# Fitting an antibody Fv to a lipocalin-like strand surface

A surface built largely of β-strands, with aromatic rings lying among polar side chains, poses a double problem: a binder must cover the rings while replacing the hydrogen bonds that buried polar groups lose to water. Here that surface belonged to a lipocalin-like domain-containing protein from Colwelliaceae, and the binder was an antibody Fv.

Target sequence: MFHREQLIGNWHRSEHLENENFSEYAQLFADGTFMFTFYTYNLDGSLIEEISELGDWGLVGDIHFTITKEAVENQQVYAADMEDEDNYQAYKIIKIDANEFSYQHLLSGESFTLSKVLPSANQN

Starting Fv: VH: EVQLVQSGAEVKKPGESLKISCKGSGYLFNYAWIGWVRQMPGKGLEWMGDIYPGESEIYYSEKFKVQVTISADKSISTAYLQWSSLKASDTAMYYCAQIGSVILGQYDYWGQGTLVTVSS VL: DIVMTQTPLSLSVTPGQPASISCRSSQSVLNEFGHNSLHWYLQKPGQSPQLLIYEVLNRFEGVPDRFSGSGSGTDFTLKISRVEAEDVGVYYCMQAVQLPYTFGQGTKVEIK

Folding the sequences together gives this model.
């Protein structure tokens, strides 16, 4: 059984691809909003692209869902097309604890694992 | 375009309170960290603390934790730095700055600074 | 706390000549996400600091390509290929890998 409070916070994952590296930072807020920021890097570490998505998230049973309402590119905010099905996503939670959040995308079947980002100041 | 506009210079006496402000525009205020940085006269830069307005999450340098209060008001996109009792040693320039990447922690955009002078 | 040590603390450069500033951290600046959280700022006389280079080698928007960063581990370098009059000021390196975030002492760059 999963509780909404377990998802609140900041989460990170990375992926090493053949020609580039990828990083995702996911901010899930208590008020039910989110911001996901996606980073793409050259293999030498230089940044290629940074894109953010904003919207609403929730939890029903073991299903985590997101509704993307806006995107940010080059510091400009663009409204999402709410008729575009790609802006509605659902994930089955595999595991969540204090350090790890794993889920499977329902439509693609692809699984992801994110690590909890903990601010250093609270380590006291 | 991202802008951070700080409140004007202050001349105060020891023991007085003070609250200075940093108003952000041109970005999503709730989604970005804002930090405060002190520069004493003729000295370098010192990190004071950061605030995440979306969750009211605050991190202080231990050096400043009991000396200042950092806060934000999301409804007016404004962050604050506050002293309950100023000391002469608080005389400095105070900058606010917006973190561009939560993963990297770099300060992309800086306010113009608020000069605080504390003398009897 | 991570101590950031800059050398030199002062640099006097003939216009058009290169300049190099070293920043050494007391421990690794590689964060838990695999990124070196090492950044460079310039504070021109009478102005606020401005971001030049983030994550060791990435130039911020609007920064001229005569500025470049390099390094790894605990040793980092900012280079200016041809110093111009507008480049005078104090240069700071900064780590943002762990709290408290810390700056180097600053390197004052002047034109002679």
């Amino acid at each position: 059984m999963f509780h909404r409070e377990q998802l609140i916070g900041n989460w990170h994952r990375s992926e090493h691809l053949e020609n580039e590296n990828f990083s995702e930072y996911a901010q899930l807020f208590a008020d039910g909003t989110f911001m996901f920021t996606f980073y793409t890097y050259n293999l030498d570490g230089s940044l290629i692209e940074e894109i953010s998505e904003l919207g609403d998230w929730g939890l029903v049973g073991d299903i985590h869902f997101t509704i993307t309402k806006e995107a940010v590119e080059n510091q400009q905010v663009y409204a999402a097309d709410m008729e575009d099905e790609d802006n509605y996503q659902a994930y089955k939670i595999i595991k969540i604890d204090a350090n790890e959040f794993s889920y499977q995308h329902l439509l693609s079947g692809e699984s992801f694992t994110l690590s909890k980002v903990l601010p250093s100041a609270n380590q006291n | 375009e991202v802008q951070l506009v700080q409140s004007g210079a202050e001349v105060k006496k020891p023991g007085e309170s003070l609250k200075i402000s940093c108003k952000g525009s041109g970005y999503l205020f709730n989604y970005a960290w804002i930090g405060w940085v002190r520069q004493m006269p003729g000295k370098g830069l010192e990190w004071m603390g950061d605030i995440y307005p979306g969750e009211s999450e605050i991190y202080y340098s231990e050096k400043f934790k009991v000396q200042v209060t950092i806060s934000a008001d999301k409804s007016i996109s404004t962050a604050y730095l506050q002293w309950s009792s100023l000391k002469a040693s608080d005389t400095a320039m105070y900058y606010c700055a917006q973190i561009g990447s939560v993963i990297l922690g770099q300060y992309d955009y800086w306010g113009q600074g608020t000069l605080v002078t504390v003398s009897s | 706390d991570i101590v950031m040590t800059q050398t030199p603390l002062s640099l006097s450069v003939t216009p058009g000549q290169p300049a190099s500033i070293s920043c050494r951290s007391s421990q690794s600046v590689l964060n838990e996400f695999g990124h070196n959280s090492l950044h460079w700022y310039l504070q021109k006389p009478g102005q606020s600091p401005q971001l030049l280079i983030y994550e060791v080698l990435n130039r911020f928007e609007g920064v001229p390509d005569r500025f470049s960063g390099s390094g790894s581990g605990t040793d980092f370098t900012l280079k200016i290929s041809r110093v111009e009059a507008e480049d005078v000021g104090v240069y700071y390196c900064m780590q943002a890998v762990q709290l408290p975030y810390t700056f180097g002492q600053g390197t004052k760059v002047e034109i002679k």

Structures were predicted, and every binding outcome was computed from them rather than measured. Numbering is sequential along each chain; binder residues are marked VH or VL. The starting Fv, which could not be placed reliably on the target, served as the first lead.

## 1. VL p.Asn58Arg

VL p.Asn58Arg, in CDR-L2, was disfavored by the calculation. A short amide became a long cation, but neither Fv had a dependable pose to explain the loss.

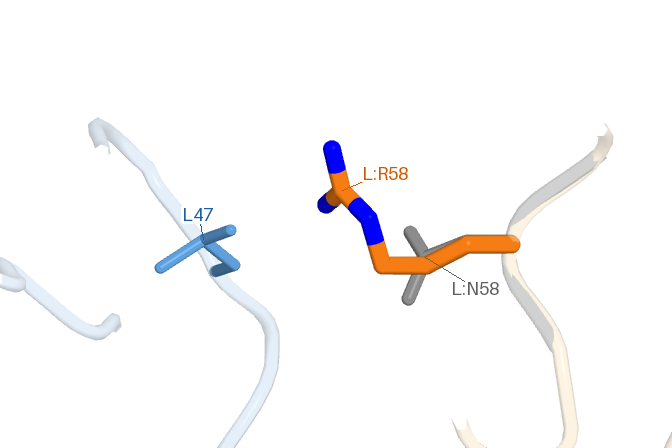
VL p.Asn58Arg near target Leu47, with the old binder laid onto the new pose, the old side chain gray, the new orange and the target blue. Only one of the repeated predictions is pictured each time, with dashes for its possible hydrogen bonds; a bond that most other predictions lack is treated as absent in the text.

## 2. VH p.Tyr59Asn

VH p.Tyr59Asn, in CDR-H2, left predicted binding about the same and was not kept. Placement was uncertain with or without the ring.

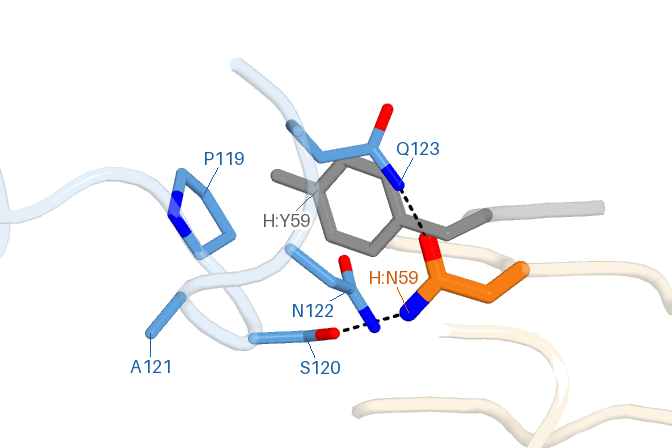
VH p.Tyr59Asn beside target Pro119 through Gln123.

## 3. VH p.Tyr31Ile and VH p.Val102Trp

Together, VH p.Tyr31Ile and VH p.Val102Trp underperformed in silico. CDR-H1 lost a ring and CDR-H3 gained a larger one, but no reliable contacts showed which mattered.

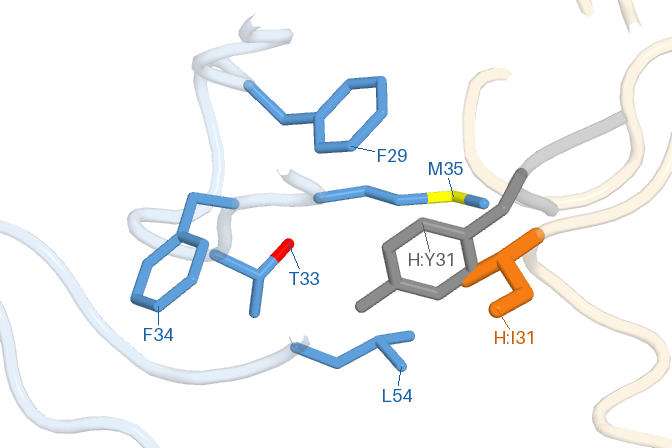
VH p.Tyr31Ile with target Phe29, Met35 and Leu54.

## 4. VH p.Ile103Met

The CDR-H3 replacement VH p.Ile103Met was predicted to strengthen binding, and this design became the current lead. A credible pose emerged, with the methionine against target Tyr39 and Tyr41. Its flexible, unbranched thioether probably fitted among the rings more easily than isoleucine.

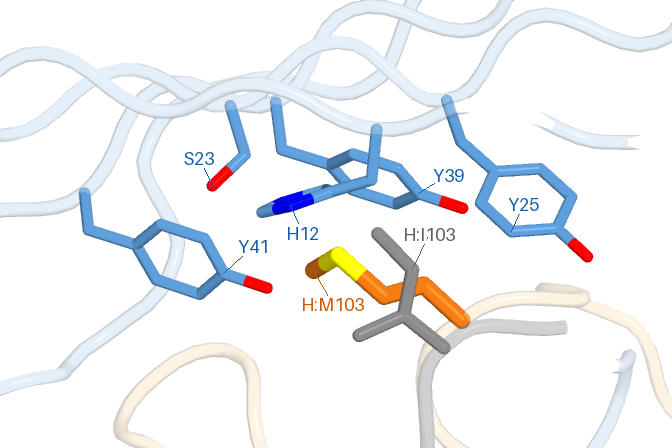
VH p.Ile103Met among target Tyr25, Tyr39 and Tyr41.

## 5. VL p.Phe33Tyr and VL p.His35Phe

With VL p.Phe33Tyr and VL p.His35Phe in CDR-L1, the Fv was less likely to bind, by the model. VL Phe33 had rested against target His12, Tyr25 and Val117, and VL His35 against target Tyr41. The pose now became uncertain, and either the added hydroxyl or the lost imidazole could have been responsible.

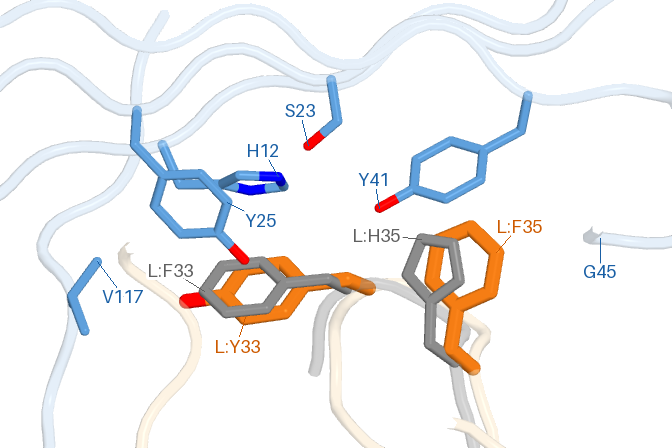
VL p.Phe33Tyr and VL p.His35Phe with target His12, Tyr25, Tyr41 and Val117.

## 6. VH p.Asp50Ser and VL p.Leu57Val

Pairing VH p.Asp50Ser in CDR-H2 with VL p.Leu57Val in CDR-L2 was predicted to weaken binding. The aspartate had no stable target contact, whereas the leucine had touched target Ser46. The new design lacked a trustworthy pose, leaving the cause unresolved.

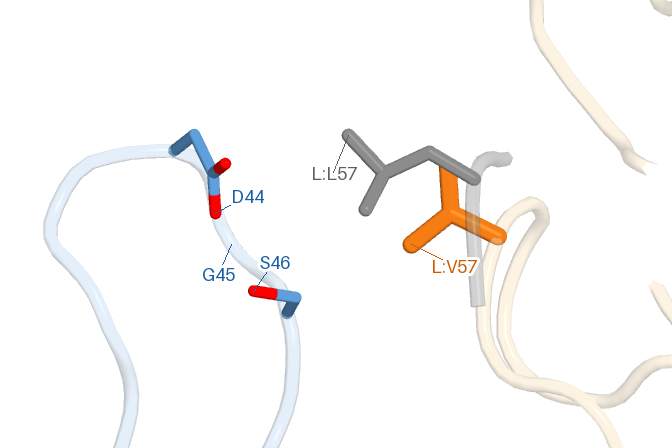
VL p.Leu57Val beside target Asp44, Gly45 and Ser46.

## 7. VH p.Val102Pro and VL p.His35Arg

The calculation strongly favored VH p.Val102Pro with VL p.His35Arg, and both were carried forward. Valine had met only target Tyr25; proline also reached target Met35 and Thr37. Arginine preserved histidine's packing against target Tyr41 while adding hydrogen bonds to that residue and the target Gly45 backbone.

Target Tyr39 gained a hydrogen bond from the VH Met103 backbone and contact with VH Leu104, perhaps because proline stiffened CDR-H3 in a suitable shape. VH Gln98 also bonded to target Gln75, while VH Glu55 lost its bond to the target Ala30 backbone. The credit belonged to the pair.

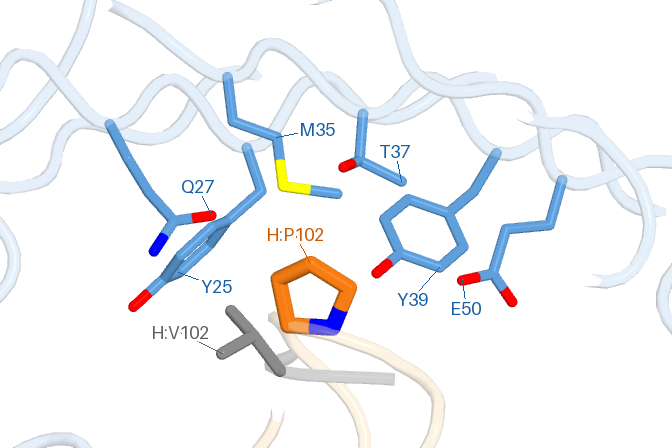
VH p.Val102Pro with target Tyr25, Met35 and Thr37.

## 8. VH p.Ala32Phe

VH p.Ala32Phe, in CDR-H1, roughly matched the current lead in silico and was set aside. The ring reached target Met35 where alanine had no lasting contact, but that extra packing brought no evident advantage.

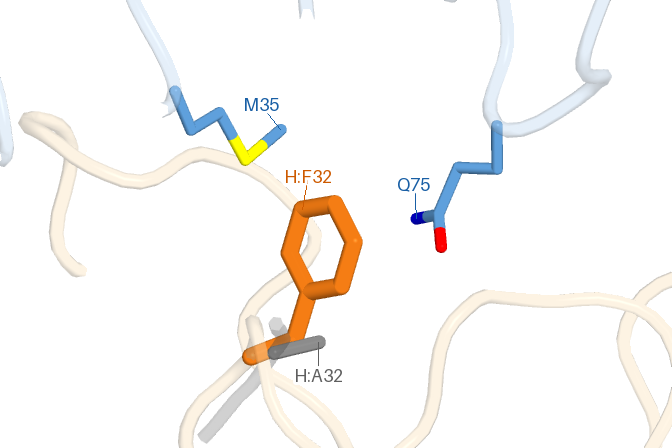
VH p.Ala32Phe near target Met35 and Gln75.

## 9. VH p.Tyr31Gly and VL p.Tyr54Glu

VH p.Tyr31Gly and the framework replacement VL p.Tyr54Glu were predicted to diminish binding sharply. The VH tyrosine had covered target Phe29, Met35 and Leu54; glycine offered only a backbone hydrogen bond to target Gln27. The VL tyrosine had lain against target Leu47, whereas glutamate put a negative charge near target Glu50.

Lost hydrophobic burial and repulsion were both plausible costs. Although other contacts formed, VH Val2 and VH Gln98 also released target Gln75, and VH Leu28 left target Val77.

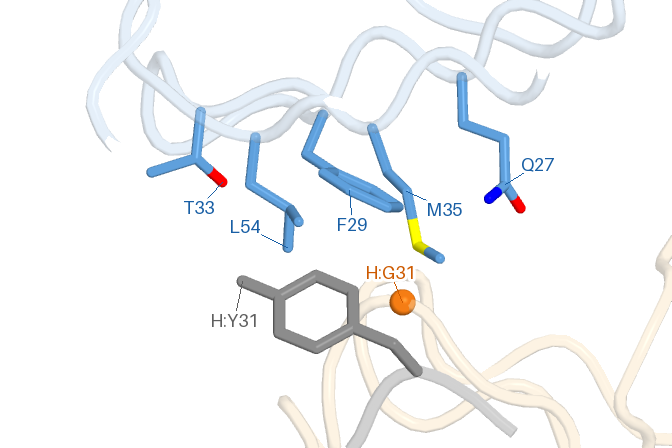
VH p.Tyr31Gly with target Gln27, Phe29, Met35 and Leu54.

## 10. VH p.Tyr59Ile and VL p.Val97Thr

The design carrying VH p.Tyr59Ile and VL p.Val97Thr underperformed badly in silico. Isoleucine lost the tyrosine's contact with target Gln123, while either CDR-L3 residue merely grazed target Asn122. The same contacts with target Gln75 and Val77 disappeared as in design 9. Since asparagine at VH 59 had been neutral, albeit in the uncertainly placed starting Fv, ring loss alone was a doubtful explanation.

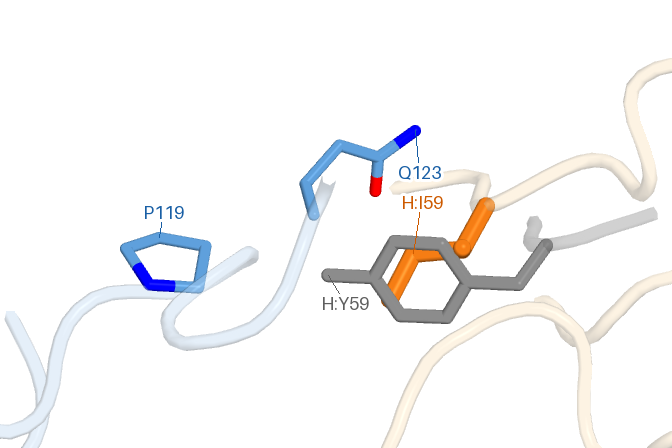
VH p.Tyr59Ile near target Pro119 and Gln123.

## 11. VL p.Arg35Val

VL p.Arg35Val made the Fv far less likely to bind, by the model. Valine only brushed target Tyr41 and lost both of arginine's hydrogen bonds, and the bond from VH Gln98 to target Gln75 went too. VL Glu55 and VL Leu57 picked up target Tyr41 and Gly45, respectively, without compensating. This single replacement suggested that the position needed arginine's reach and hydrogen-bond donors.

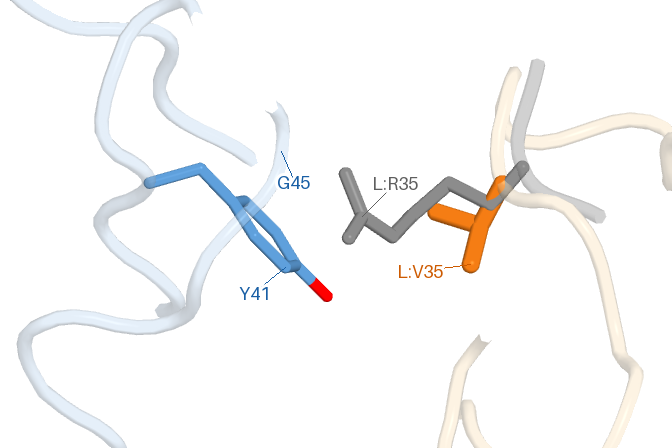
VL p.Arg35Val beside target Tyr41 and Gly45.

## 12. VH p.Met103Leu and VL p.Leu57Thr

VH p.Met103Leu with VL p.Leu57Thr was heavily disfavored by the calculation. The new leucine kept target Tyr25 and Tyr39 and traded target Ser23 for His12, but lost the backbone hydrogen bond to target Tyr39. Threonine let go of target Ser46.

Hydrogen bonds from VH Gln98 to target Gln75 and VH Ser101 to target Glu50 also vanished. Branching may have displaced CDR-H3, though the VL replacement could have contributed.

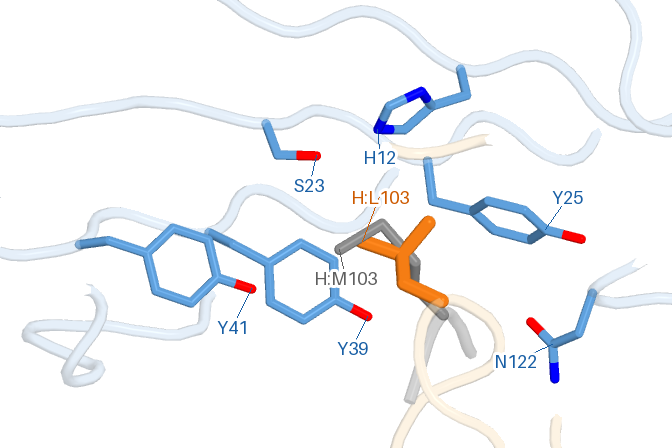
VH p.Met103Leu among target His12, Ser23, Tyr25 and Tyr39.

## 13. VH p.Pro102Val and VL p.Glu32Gln

Combining VH p.Pro102Val with VL p.Glu32Gln was predicted to weaken binding greatly. Valine retained target Tyr25 but not Met35 or Thr37, and the CDR-L1 residue exchanged packing against target Ala121 for glancing contacts with target Lys116 and Leu118. CDR-H3 lost hydrogen bonds to target Tyr39, Glu50 and Gln75, consistent with proline organizing the loop, although its effect was not isolated.

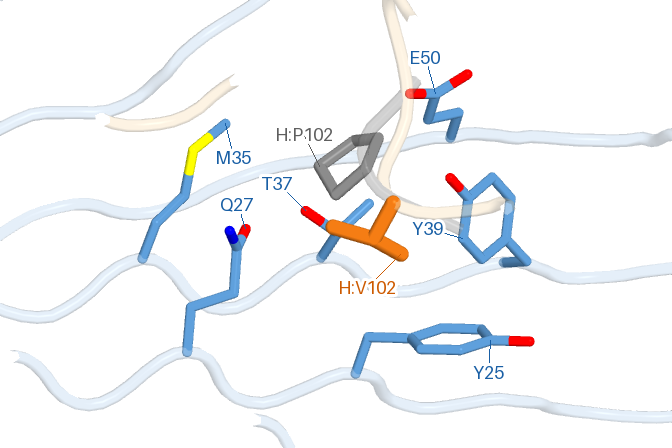
VH p.Pro102Val with target Tyr25, Met35, Thr37 and Glu50.

## 14. VH p.Gly54Leu and VH p.Tyr109Gln

VH p.Gly54Leu with VH p.Tyr109Gln outperformed the current lead in silico, and both were retained. In CDR-H2, leucine met target Phe29 where glycine had made no consistent contact. In CDR-H3, glutamine gave up only the tyrosine's faint touch on target Gln75. Covering the phenyl ring was a plausible source of the gain, but neither replacement was tried alone.

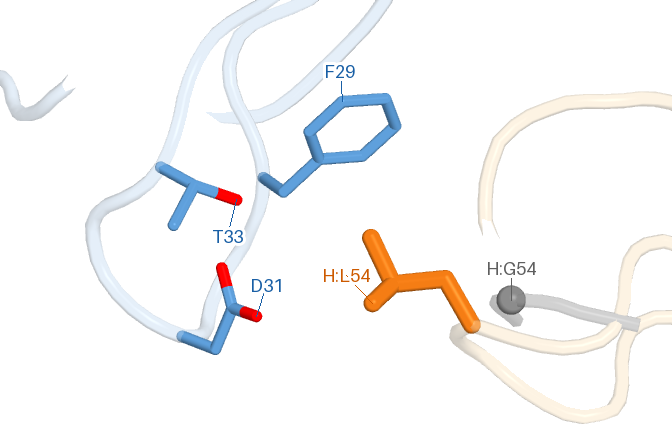
VH p.Gly54Leu near target Phe29, Asp31 and Thr33.

## 15. VH p.Tyr52Phe and VH p.Gln98Arg

VH p.Tyr52Phe and VH p.Gln98Arg made little difference to predicted binding, so the current lead stood. Either CDR-H2 ring lay against target Phe29, and either CDR-H3 side chain hydrogen-bonded to target Gln75. Contacts gained and lost elsewhere may have balanced.

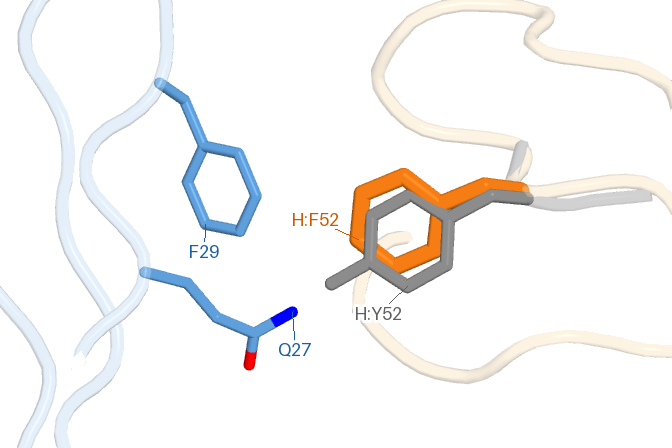
VH p.Tyr52Phe beside target Gln27 and Phe29.

## 16. VH p.Tyr52Phe and VH p.Met103Ile

VH p.Tyr52Phe, now with VH p.Met103Ile, was predicted to diminish binding. The ring again held target Phe29. Isoleucine still touched target Tyr25 and Tyr39 but lost target Ser23 and the backbone bond to target Tyr39, and the loop's bonds to target Glu50 and Gln75 disappeared. Alongside designs 4 and 15, this pointed to isoleucine as the likelier cause.

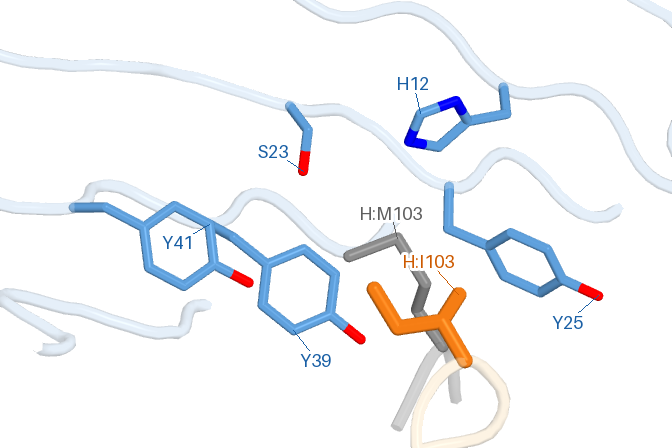
VH p.Met103Ile among target Ser23, Tyr25 and Tyr39.

## 17. VL p.Leu99His

VL p.Leu99His, in CDR-L3, was essentially neutral in the calculation and was not adopted. Both side chains leaned on target Gln123, suggesting that this contact tolerated polarity.

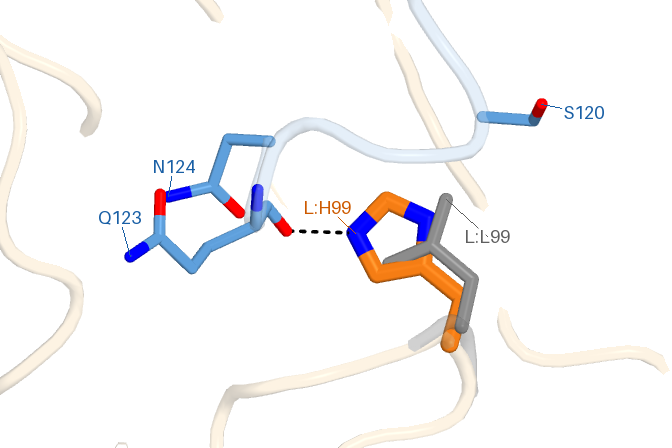
VL p.Leu99His with target Ser120, Gln123 and Asn124.

## What the predictions favored

Design 14 was the best overall, with a confidently modelled interface and far better predicted binding than the start. It carried VH p.Gly54Leu, p.Val102Pro, p.Ile103Met and p.Tyr109Gln, plus VL p.His35Arg.

Final Fv: VH: EVQLVQSGAEVKKPGESLKISCKGSGYLFNYAWIGWVRQMPGKGLEWMGDIYPLESEIYYSEKFKVQVTISADKSISTAYLQWSSLKASDTAMYYCAQIGSPMLGQYDQWGQGTLVTVSS VL: DIVMTQTPLSLSVTPGQPASISCRSSQSVLNEFGRNSLHWYLQKPGQSPQLLIYEVLNRFEGVPDRFSGSGSGTDFTLKISRVEAEDVGVYYCMQAVQLPYTFGQGTKVEIK

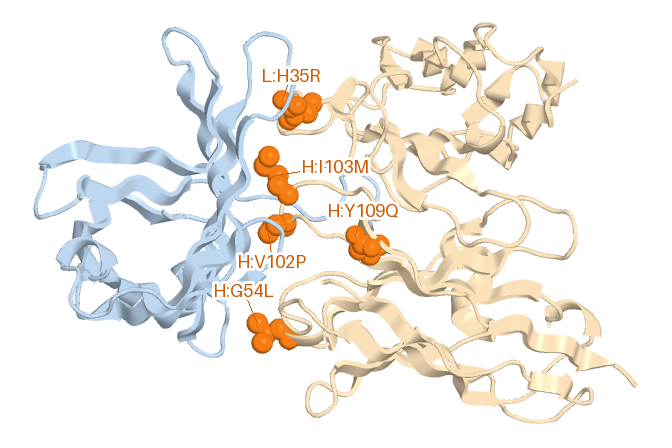
The final complex, with the target pale blue, the binder pale orange and side chains differing from the start as orange spheres.

The predictions favored a CDR-H3 that combined packing with hydrogen bonds across the target's strands: proline at VH 102 against target Tyr25 and Thr37, unbranched methionine at VH 103 among target Ser23, Tyr25 and Tyr39, and VH Ser101 bonding to target Tyr39 and Glu50. Beside it they favored a long donor, arginine, at VL 35, reaching target Tyr41 and the target Gly45 backbone. Target Phe29 was best served by aromatic or aliphatic cover from VH 31, 52 and 54.

The model tolerated conservative changes at VH 52 and 98, a ring at VH 32 and histidine at VL 99. It argued against branched residues at VH 103 and a short hydrophobe at VL 35. On the less certain evidence of paired replacements, it also argued against stripping the ring from VH 31, shortening VL Leu57 or placing an acid near target Glu50.